# Nanobody replacements against a DUF5329 protein

The target is a DUF5329 domain-containing protein from Pseudomonadota: MTVTRFIAALGMSMSMLMLKPLHLQGADSTEHEVRLLIDAIAASRCNFNRNGRQHTAEEAAAHLELKYARAGRHIDSADEFITQLASSSSFTGRPYLMSCEGDTLPAGEWMIDALEQIRAHTQSLDQSTVSG

The starting binder is a 121-residue nanobody: QVQLQESGGGLVQAGGSLRLSCTYSGQYIDIIATGWFRQAPGKERETVATIRKSNNRQQYADAVKGRFTISRDNAKDTVYLEMNSLKPEDTAVYYCASFGLSPNRVANWNWGQGTQVTVSS

The two are predicted to dock like this:
């Protein structure tokens, strides 16, 4: 609370939300973003439901690493990683679910929000020259 | 919500050195990556350096490679930016930011207040 007021007093409270459309990214950027997403899954301490079975956050991250290692050369963006590899079982089509302290949500939706946040500082940098 | 505090900024002559510190505190589940960013007047904010917690992989902007070093001290919950061979074009407000998880499992960037670095000729 007190620290939040200091941040707000310096004008930092909401200015970082200057948004811009998606820009093109190279292969190194895609791998960087995917690695951050997988690290975020591992760090979540949530349980993951895959095809009706429960998995730890660490197991879910390891599974996603395996999928990326096998198919990542066919993935041109972190958006494609989420939609094609990380949101649902390619075999059953069932969505992967995250359960965090009683709250359950589709893992794909969580990762889309996380990716948007990963990119927000990059888009904020682009926007600072435009919105002045 | 994680809280970040930068320190170590100031005025230095060209060719000099500074060490910036970024200390974490507050409520968080984990920090996934930390970075230093800078914004000069009239310019866009740019990434300077990042470090991933999981493997300590470091990345640097081309403009600072070989001159700046990012590092972590897990025991002190602190990330450093060692800045050497400073040039007037390094003059900017330097921000620490971390990508991490809050207790409600929202992943986002959290920003410090910034610290001014001024490099005089």
């Amino acid at each position: 609370m007190t620290v939040t007021r200091f941040i707000a007093a310096l004008g930092m409270s909401m200015s970082m939300l200057m948004l811009k459309p998606l820009h093109l990214q190279g292969a190194d950027s895609t791998e960087h973003e995917v690695r951050l997403l997988i690290d975020a899954i591992a760090a979540s301490r949530c349980n993951f439901n895959r095809n009706g079975r429960q998995h730890t956050a660490e197991e879910a991250a390891a599974h996603l690493e395996l999928k990326y290692a096998r198919a990542g050369r066919h993935i041109d963006s972190a958006d494609e990683f989420i939609t094609q590899l990380a949101s649902s079982s390619s075999f059953t089509g069932r969505p992967y679910l995250m359960s965090c302290e009683g709250d359950t949500l589709p893992a794909g939706e969580w990762m889309i929000d996380a990716l948007e946040q990963i990119r927000a500082h990059t888009q904020s940098l682009d926007q600072s020259t435009v919105s002045g | 919500q994680v809280q970040l505090q930068e320190s170590g900024g100031g005025l230095v002559q060209a060719g000099g050195s500074l060490r910036l510190s970024c200390t974490y505190s507050g409520q968080y589940i984990d920090i996934i990556a930390t970075g230093w960013f800078r914004q000069a007047p009239g310019k866009e904010r740019e990434t300077v350096a990042t470090i991933r917690k999981s493997n300590n992989r470091q990345q640097y902007a081309d403009a600072v490679k070989g001159r700046f070093t990012i590092s972590r001290d897990n025991a002190k919950d602190t990330v450093y930016l060692e800045m050497n061979s400073l040039k007037p074009e390094d003059t900017a407000v330097y921000y620490c930011a971390s990508f991490g998880l809050s207790p409600n499992r929202v992943a986002n960037w959290n920003w410090g207040q910034g610290t001014q670095v001024t490099v005089s000729s």

The target site is mostly helical. It mixes nonpolar residues (L36, A40, A43, W110, I118) with polar and charged ones (D39, E65, D113, Q117), and includes loop residues R45 and E101.

All structures and binding outcomes here are computed predictions, not measurements. Numbering is sequential along each chain and follows no antibody scheme. Each trial makes replacements in the parent, the best binder so far, and is compared with it.

## Trial 1: D30S/R52K

Engagement of the target by D30S/R52K is predicted to wane. CDR1 loses a negative charge, while CDR2 keeps a positive one. Neither the starting design nor this variant can be placed reliably on the target, so contacts offer no explanation.

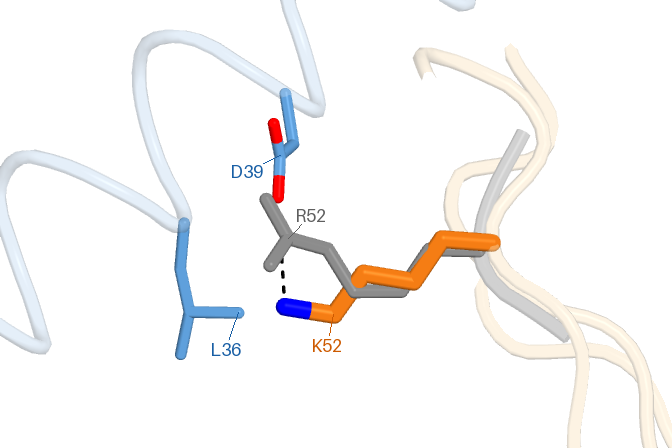
R52K near target L36 and D39, with the old binder laid onto the new pose (old side chain gray, new orange, target blue). These views use one predicted model apiece and draw its polar contacts as dashes; some don't hold up in repeat predictions, and the text doesn't count them.

## Trial 2: Y28G/R105A

Modeling suggests that Y28G/R105A loosens binding. The pair strips an aromatic ring from CDR1 and a positive charge from CDR3. The pose remains uncertain, and neither replacement can be singled out.

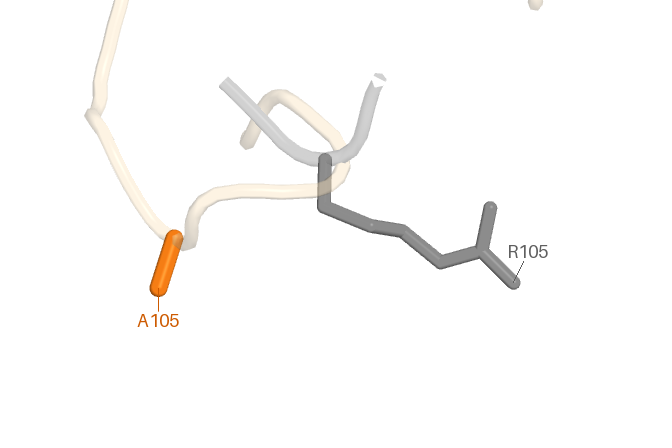
R105A, with the old binder laid onto the new pose and no target residue close enough to draw.

## Trial 3: F99Y/W109L

F99Y/W109L seems to hurt predicted binding. One CDR3 ring gains a hydroxyl and another gives way to a smaller aliphatic side chain, again with no dependable pose to interpret.

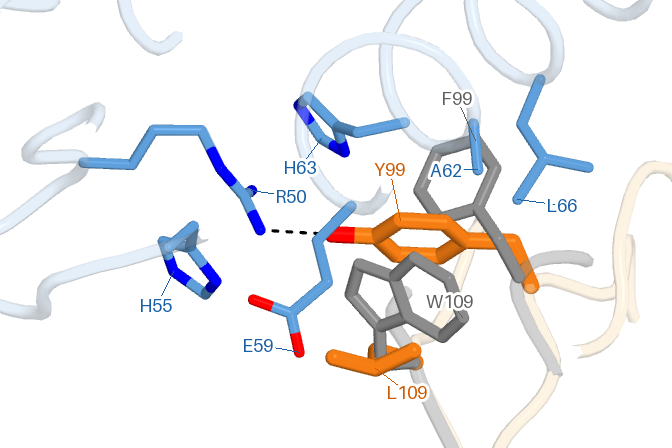
F99Y/W109L near target R50, H55, E59, A62, H63 and L66, with the old binder laid onto the new pose.

## Trial 4: W109N

Predicted engagement weakens with W109N. A small polar amide replaces the large CDR3 indole, but the binder's placement is still unresolved. The starting design remains the parent.

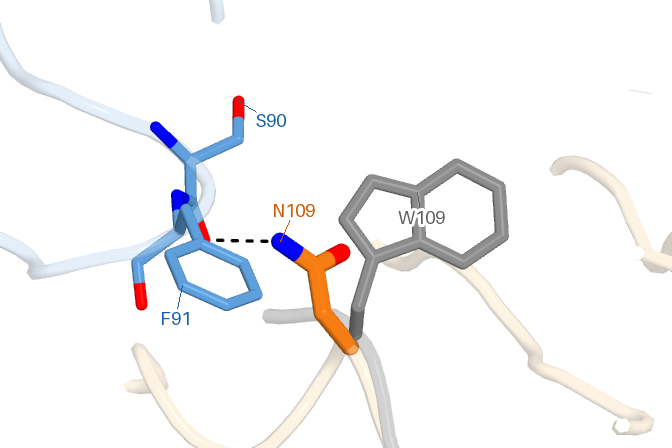
W109N near target S90 and F91, with the old binder laid onto the new pose.

## Trial 5: L101I

The modeled complex suggests that L101I tightens binding greatly. A confident pose appears, with I101 in CDR3 nestled against target A40, A43, S44 and W110. Leucine and isoleucine are equally large and both nonpolar, but isoleucine branches closer to the backbone. That shape may fit this largely nonpolar patch better or restrain the loop. L101I is carried forward.

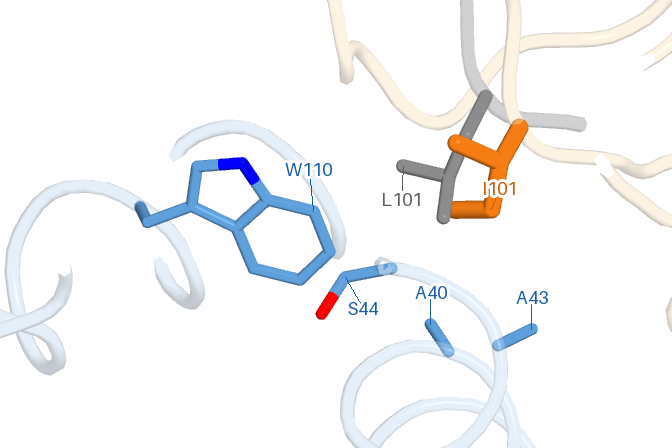
L101I with target A40, A43, S44 and W110.

## Trial 6: R105S

R105S appears to harm modeled binding. In the parent, this CDR3 arginine forms a salt bridge with target E101, hydrogen-bonds to the backbone of target S44, and lies against target C46, C100 and E101. Serine keeps only the C100 contact and a backbone hydrogen bond to target W110, probably because it lacks arginine's reach and charge. A new salt bridge from binder D30 to target R45 evidently does not compensate.

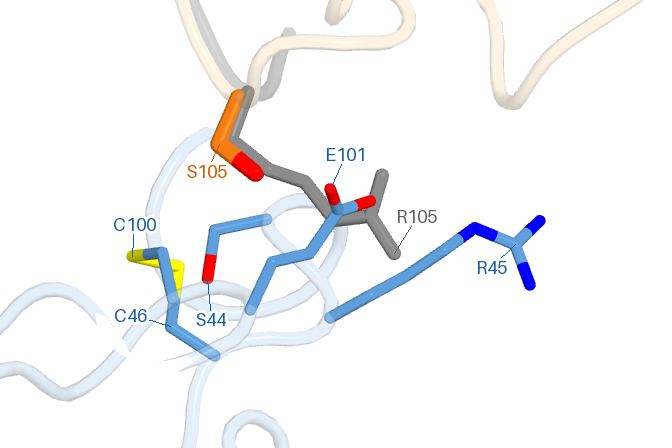
R105S with target S44, R45, C46, C100 and E101.

## Trial 7: S54K/V106R

Engagement by S54K/V106R is predicted to intensify. In CDR2, position 54 trades a hydrogen bond to target D39 for a salt bridge with target E65. In CDR3, where valine has no steady contact, R106 leans on target W110 and pairs with target D113.

Long, positive side chains plausibly suit these acidic residues well enough to outweigh a few contacts lost elsewhere, although their separate contributions are unknown. Both replacements join the parent.

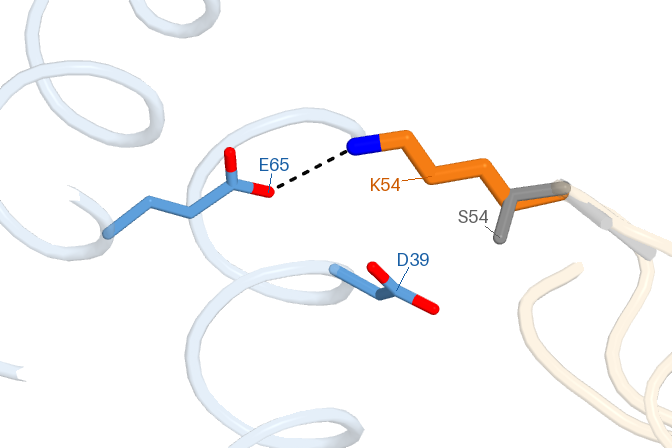
S54K with target D39 and E65.

## Trial 8: I32T/T50R

Modeling indicates that I32T/T50R loosens binding severely, leaving no reliable pose. In the parent, I32 in CDR1 rests on target A40, while T50 in CDR2 has no steady partner. Threonine may weaken the nonpolar contact, or a bulky charge may fit poorly at 50.

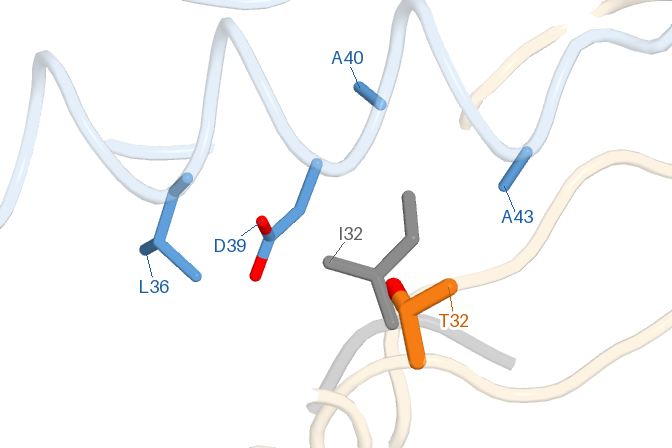
I32T laid onto the parent's pose, with target L36, D39, A40 and A43.

## Trial 9: I32W/K54V

I32W/K54V seems to hurt predicted binding badly, and the pose again becomes uncertain. Tryptophan may be too large for the space beside target A40, and valine cannot keep lysine's salt bridge with target E65. Either or both could be responsible.

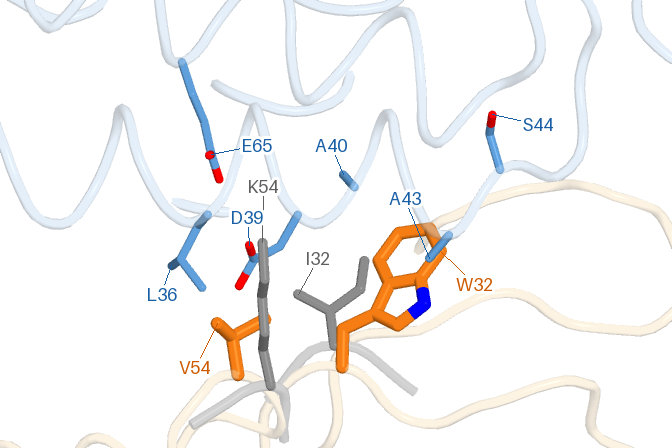
I32W/K54V laid onto the parent's pose, with target L36, D39, A40, A43, S44 and E65.

## Trial 10: K54F/F99Y

Computed engagement falls sharply with K54F/F99Y. The pose shifts, and F54 loses the bridge to target E65, merely grazing target D39. Y99 retains phenylalanine's contacts with target Q117 and I118 and adds a hydrogen bond to the backbone of target A114. An extra hydrogen bond thus guarantees nothing: the lost charge, or the cost of accommodating a hydroxyl, may outweigh it.

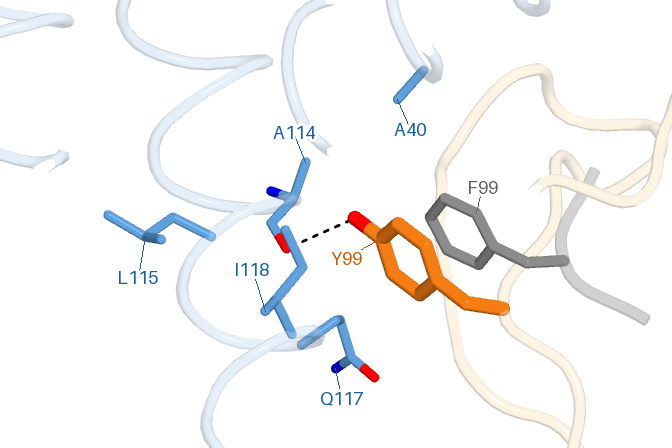
F99Y with target A40, A114, L115, Q117 and I118.

## Trial 11: I32L/N108F

The modeled complex suggests that I32L/N108F leaves binding about the same. L32 keeps the contact with target A40 and adds target D39. In CDR3, F108 only brushes target Q117, against which asparagine sits more closely. As the pose shifts, binder I29 and D30 lose contacts, while gains include a salt bridge from binder R57 to target E31. These changes may cancel out, and the parent is retained.

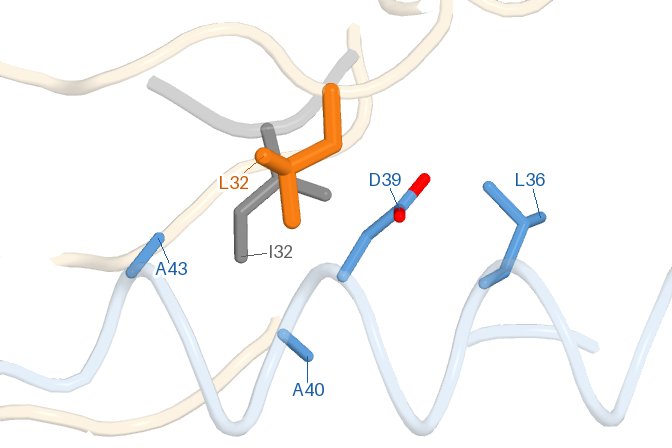
I32L with target L36, D39, A40 and A43.

## Trial 12: T50Y/W109V

T50Y/W109V seems to help predicted binding greatly. Where threonine makes no steady contact, Y50 lies against target H32 and L125 and hydrogen-bonds to H32. W109 touches target H121 and hydrogen-bonds to the backbone of target Q117; V109 touches both and bonds to Q117 through its own backbone. Nearby, binder F99 exchanges target Q117 for A40.

Tyrosine may fill a gap while the smaller valine lets CDR3 settle, but the trial cannot divide the credit. Both are carried forward.

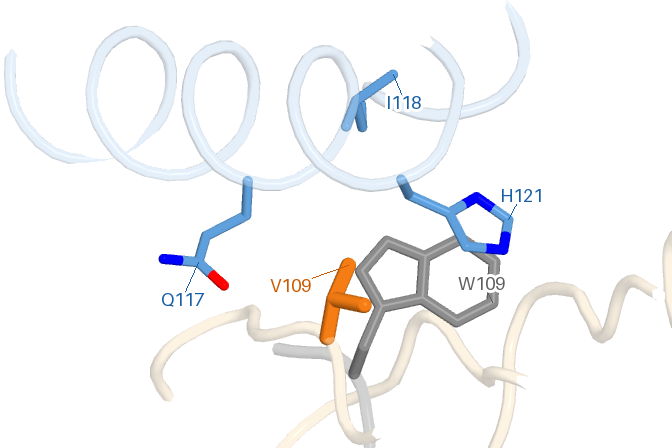
W109V with target Q117, I118 and H121.

## Trial 13: F99I/R105P

Predicted engagement drops steeply with F99I/R105P, and no trustworthy pose remains. The parent's F99 ring spans target L36, A40 and I118, which isoleucine may not manage. Proline lacks both the charge that pairs R105 with target E101 and a backbone NH, and it may distort CDR3.

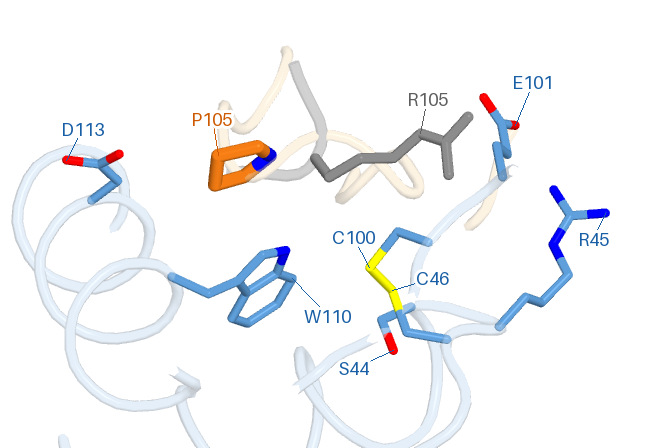
R105P with target S44, R45, C46, C100, E101, W110 and D113.

## Trial 14: P103S

Modeling suggests that P103S loosens binding. Either residue at this CDR3 position hardly reaches target E101, so direct contacts explain little. However, the pose shifts, separating binder R105 from target C46 and binder V109 from target H121. Proline's rigidity may hold the loop in a useful shape.

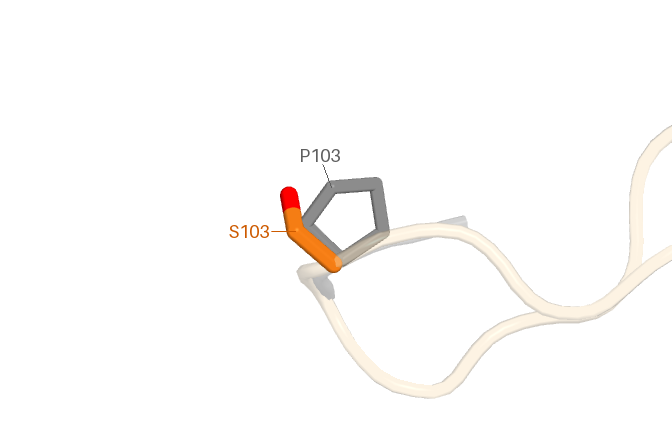
P103S, with no target residue close enough to draw.

## Trial 15: Q59E/I101Q

Q59E/I101Q appears very damaging to predicted binding, and the binder loses its defined placement. Q59 in CDR2 only skims target H32, whereas I101 sits against target A40, A43, S44 and W110. A polar amide on that patch is the likelier cause, though the new charge at 59 cannot be excluded.

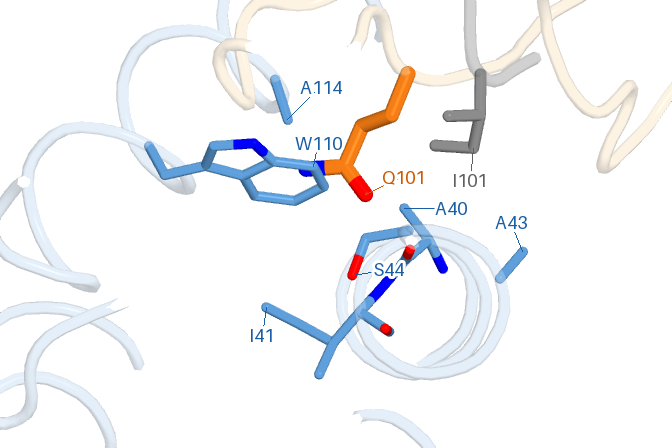
I101Q laid onto the parent's pose, with target A40, I41, A43, S44, W110 and A114.

## Trial 16: T34I

Predicted engagement is essentially unchanged by T34I. Neither side chain at this CDR1 position makes steady target contact. Elsewhere, binder I32 gains target A43, while binder K54 loses target D39 and its bridge to E65, suggesting that the bridge is not essential. The parent stays.

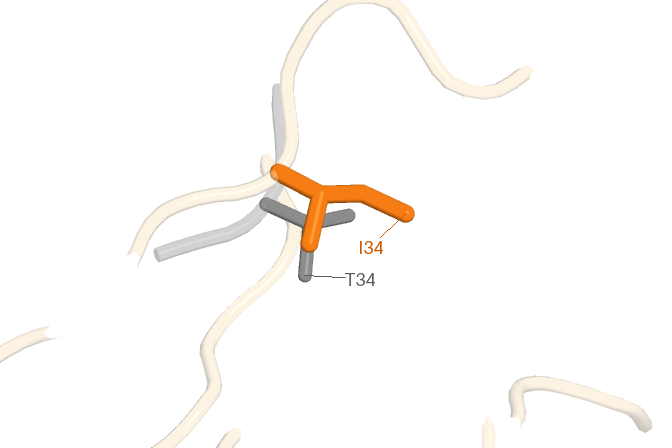
T34I, with no target residue close enough to draw.

## T50Y/S54K/L101I/V106R/W109V together

The best design has a confidently modeled interface and is predicted to bind far better than the start: QVQLQESGGGLVQAGGSLRLSCTYSGQYIDIIATGWFRQAPGKERETVAYIRKKNNRQQYADAVKGRFTISRDNAKDTVYLEMNSLKPEDTAVYYCASFGISPNRRANVNWGQGTQVTVSS

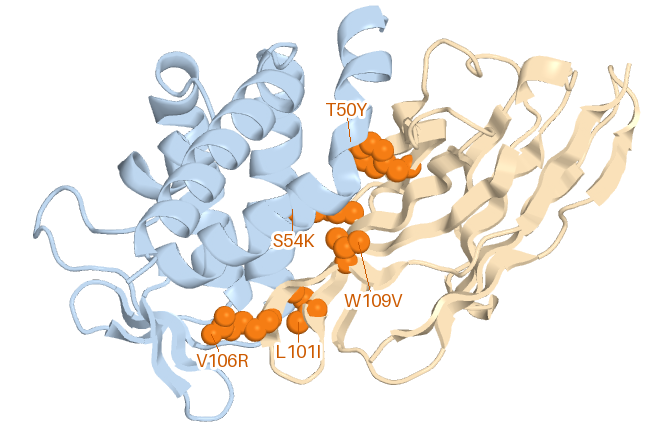
The whole complex, with the target pale blue, the binder pale orange and the replaced side chains as orange spheres.

## What this target wants

The predictions favor a nonpolar center supplied by CDR3: isoleucine at 101 against target A40, A43 and W110, and phenylalanine at 99 against target L36, A40 and I118. In CDR1, isoleucine or leucine appears acceptable at 32.

Around that center, they favor long, positive side chains facing target acids. Binder R105 with target E101 has the clearest support, while binder K54 and R106 improve predicted binding as a pair. Tyrosine at 50 and valine at 109 are likewise favored together, and proline at 103 is worth keeping despite its minimal contact.

The predictions argue against leucine at 101 and serine at 103 or 105. With less certainty, because the replacements come in pairs, they also discourage polar residues at 32 or 101, tryptophan at 32, arginine at 50, nonpolar residues at 54, tyrosine or isoleucine at 99, and proline at 105.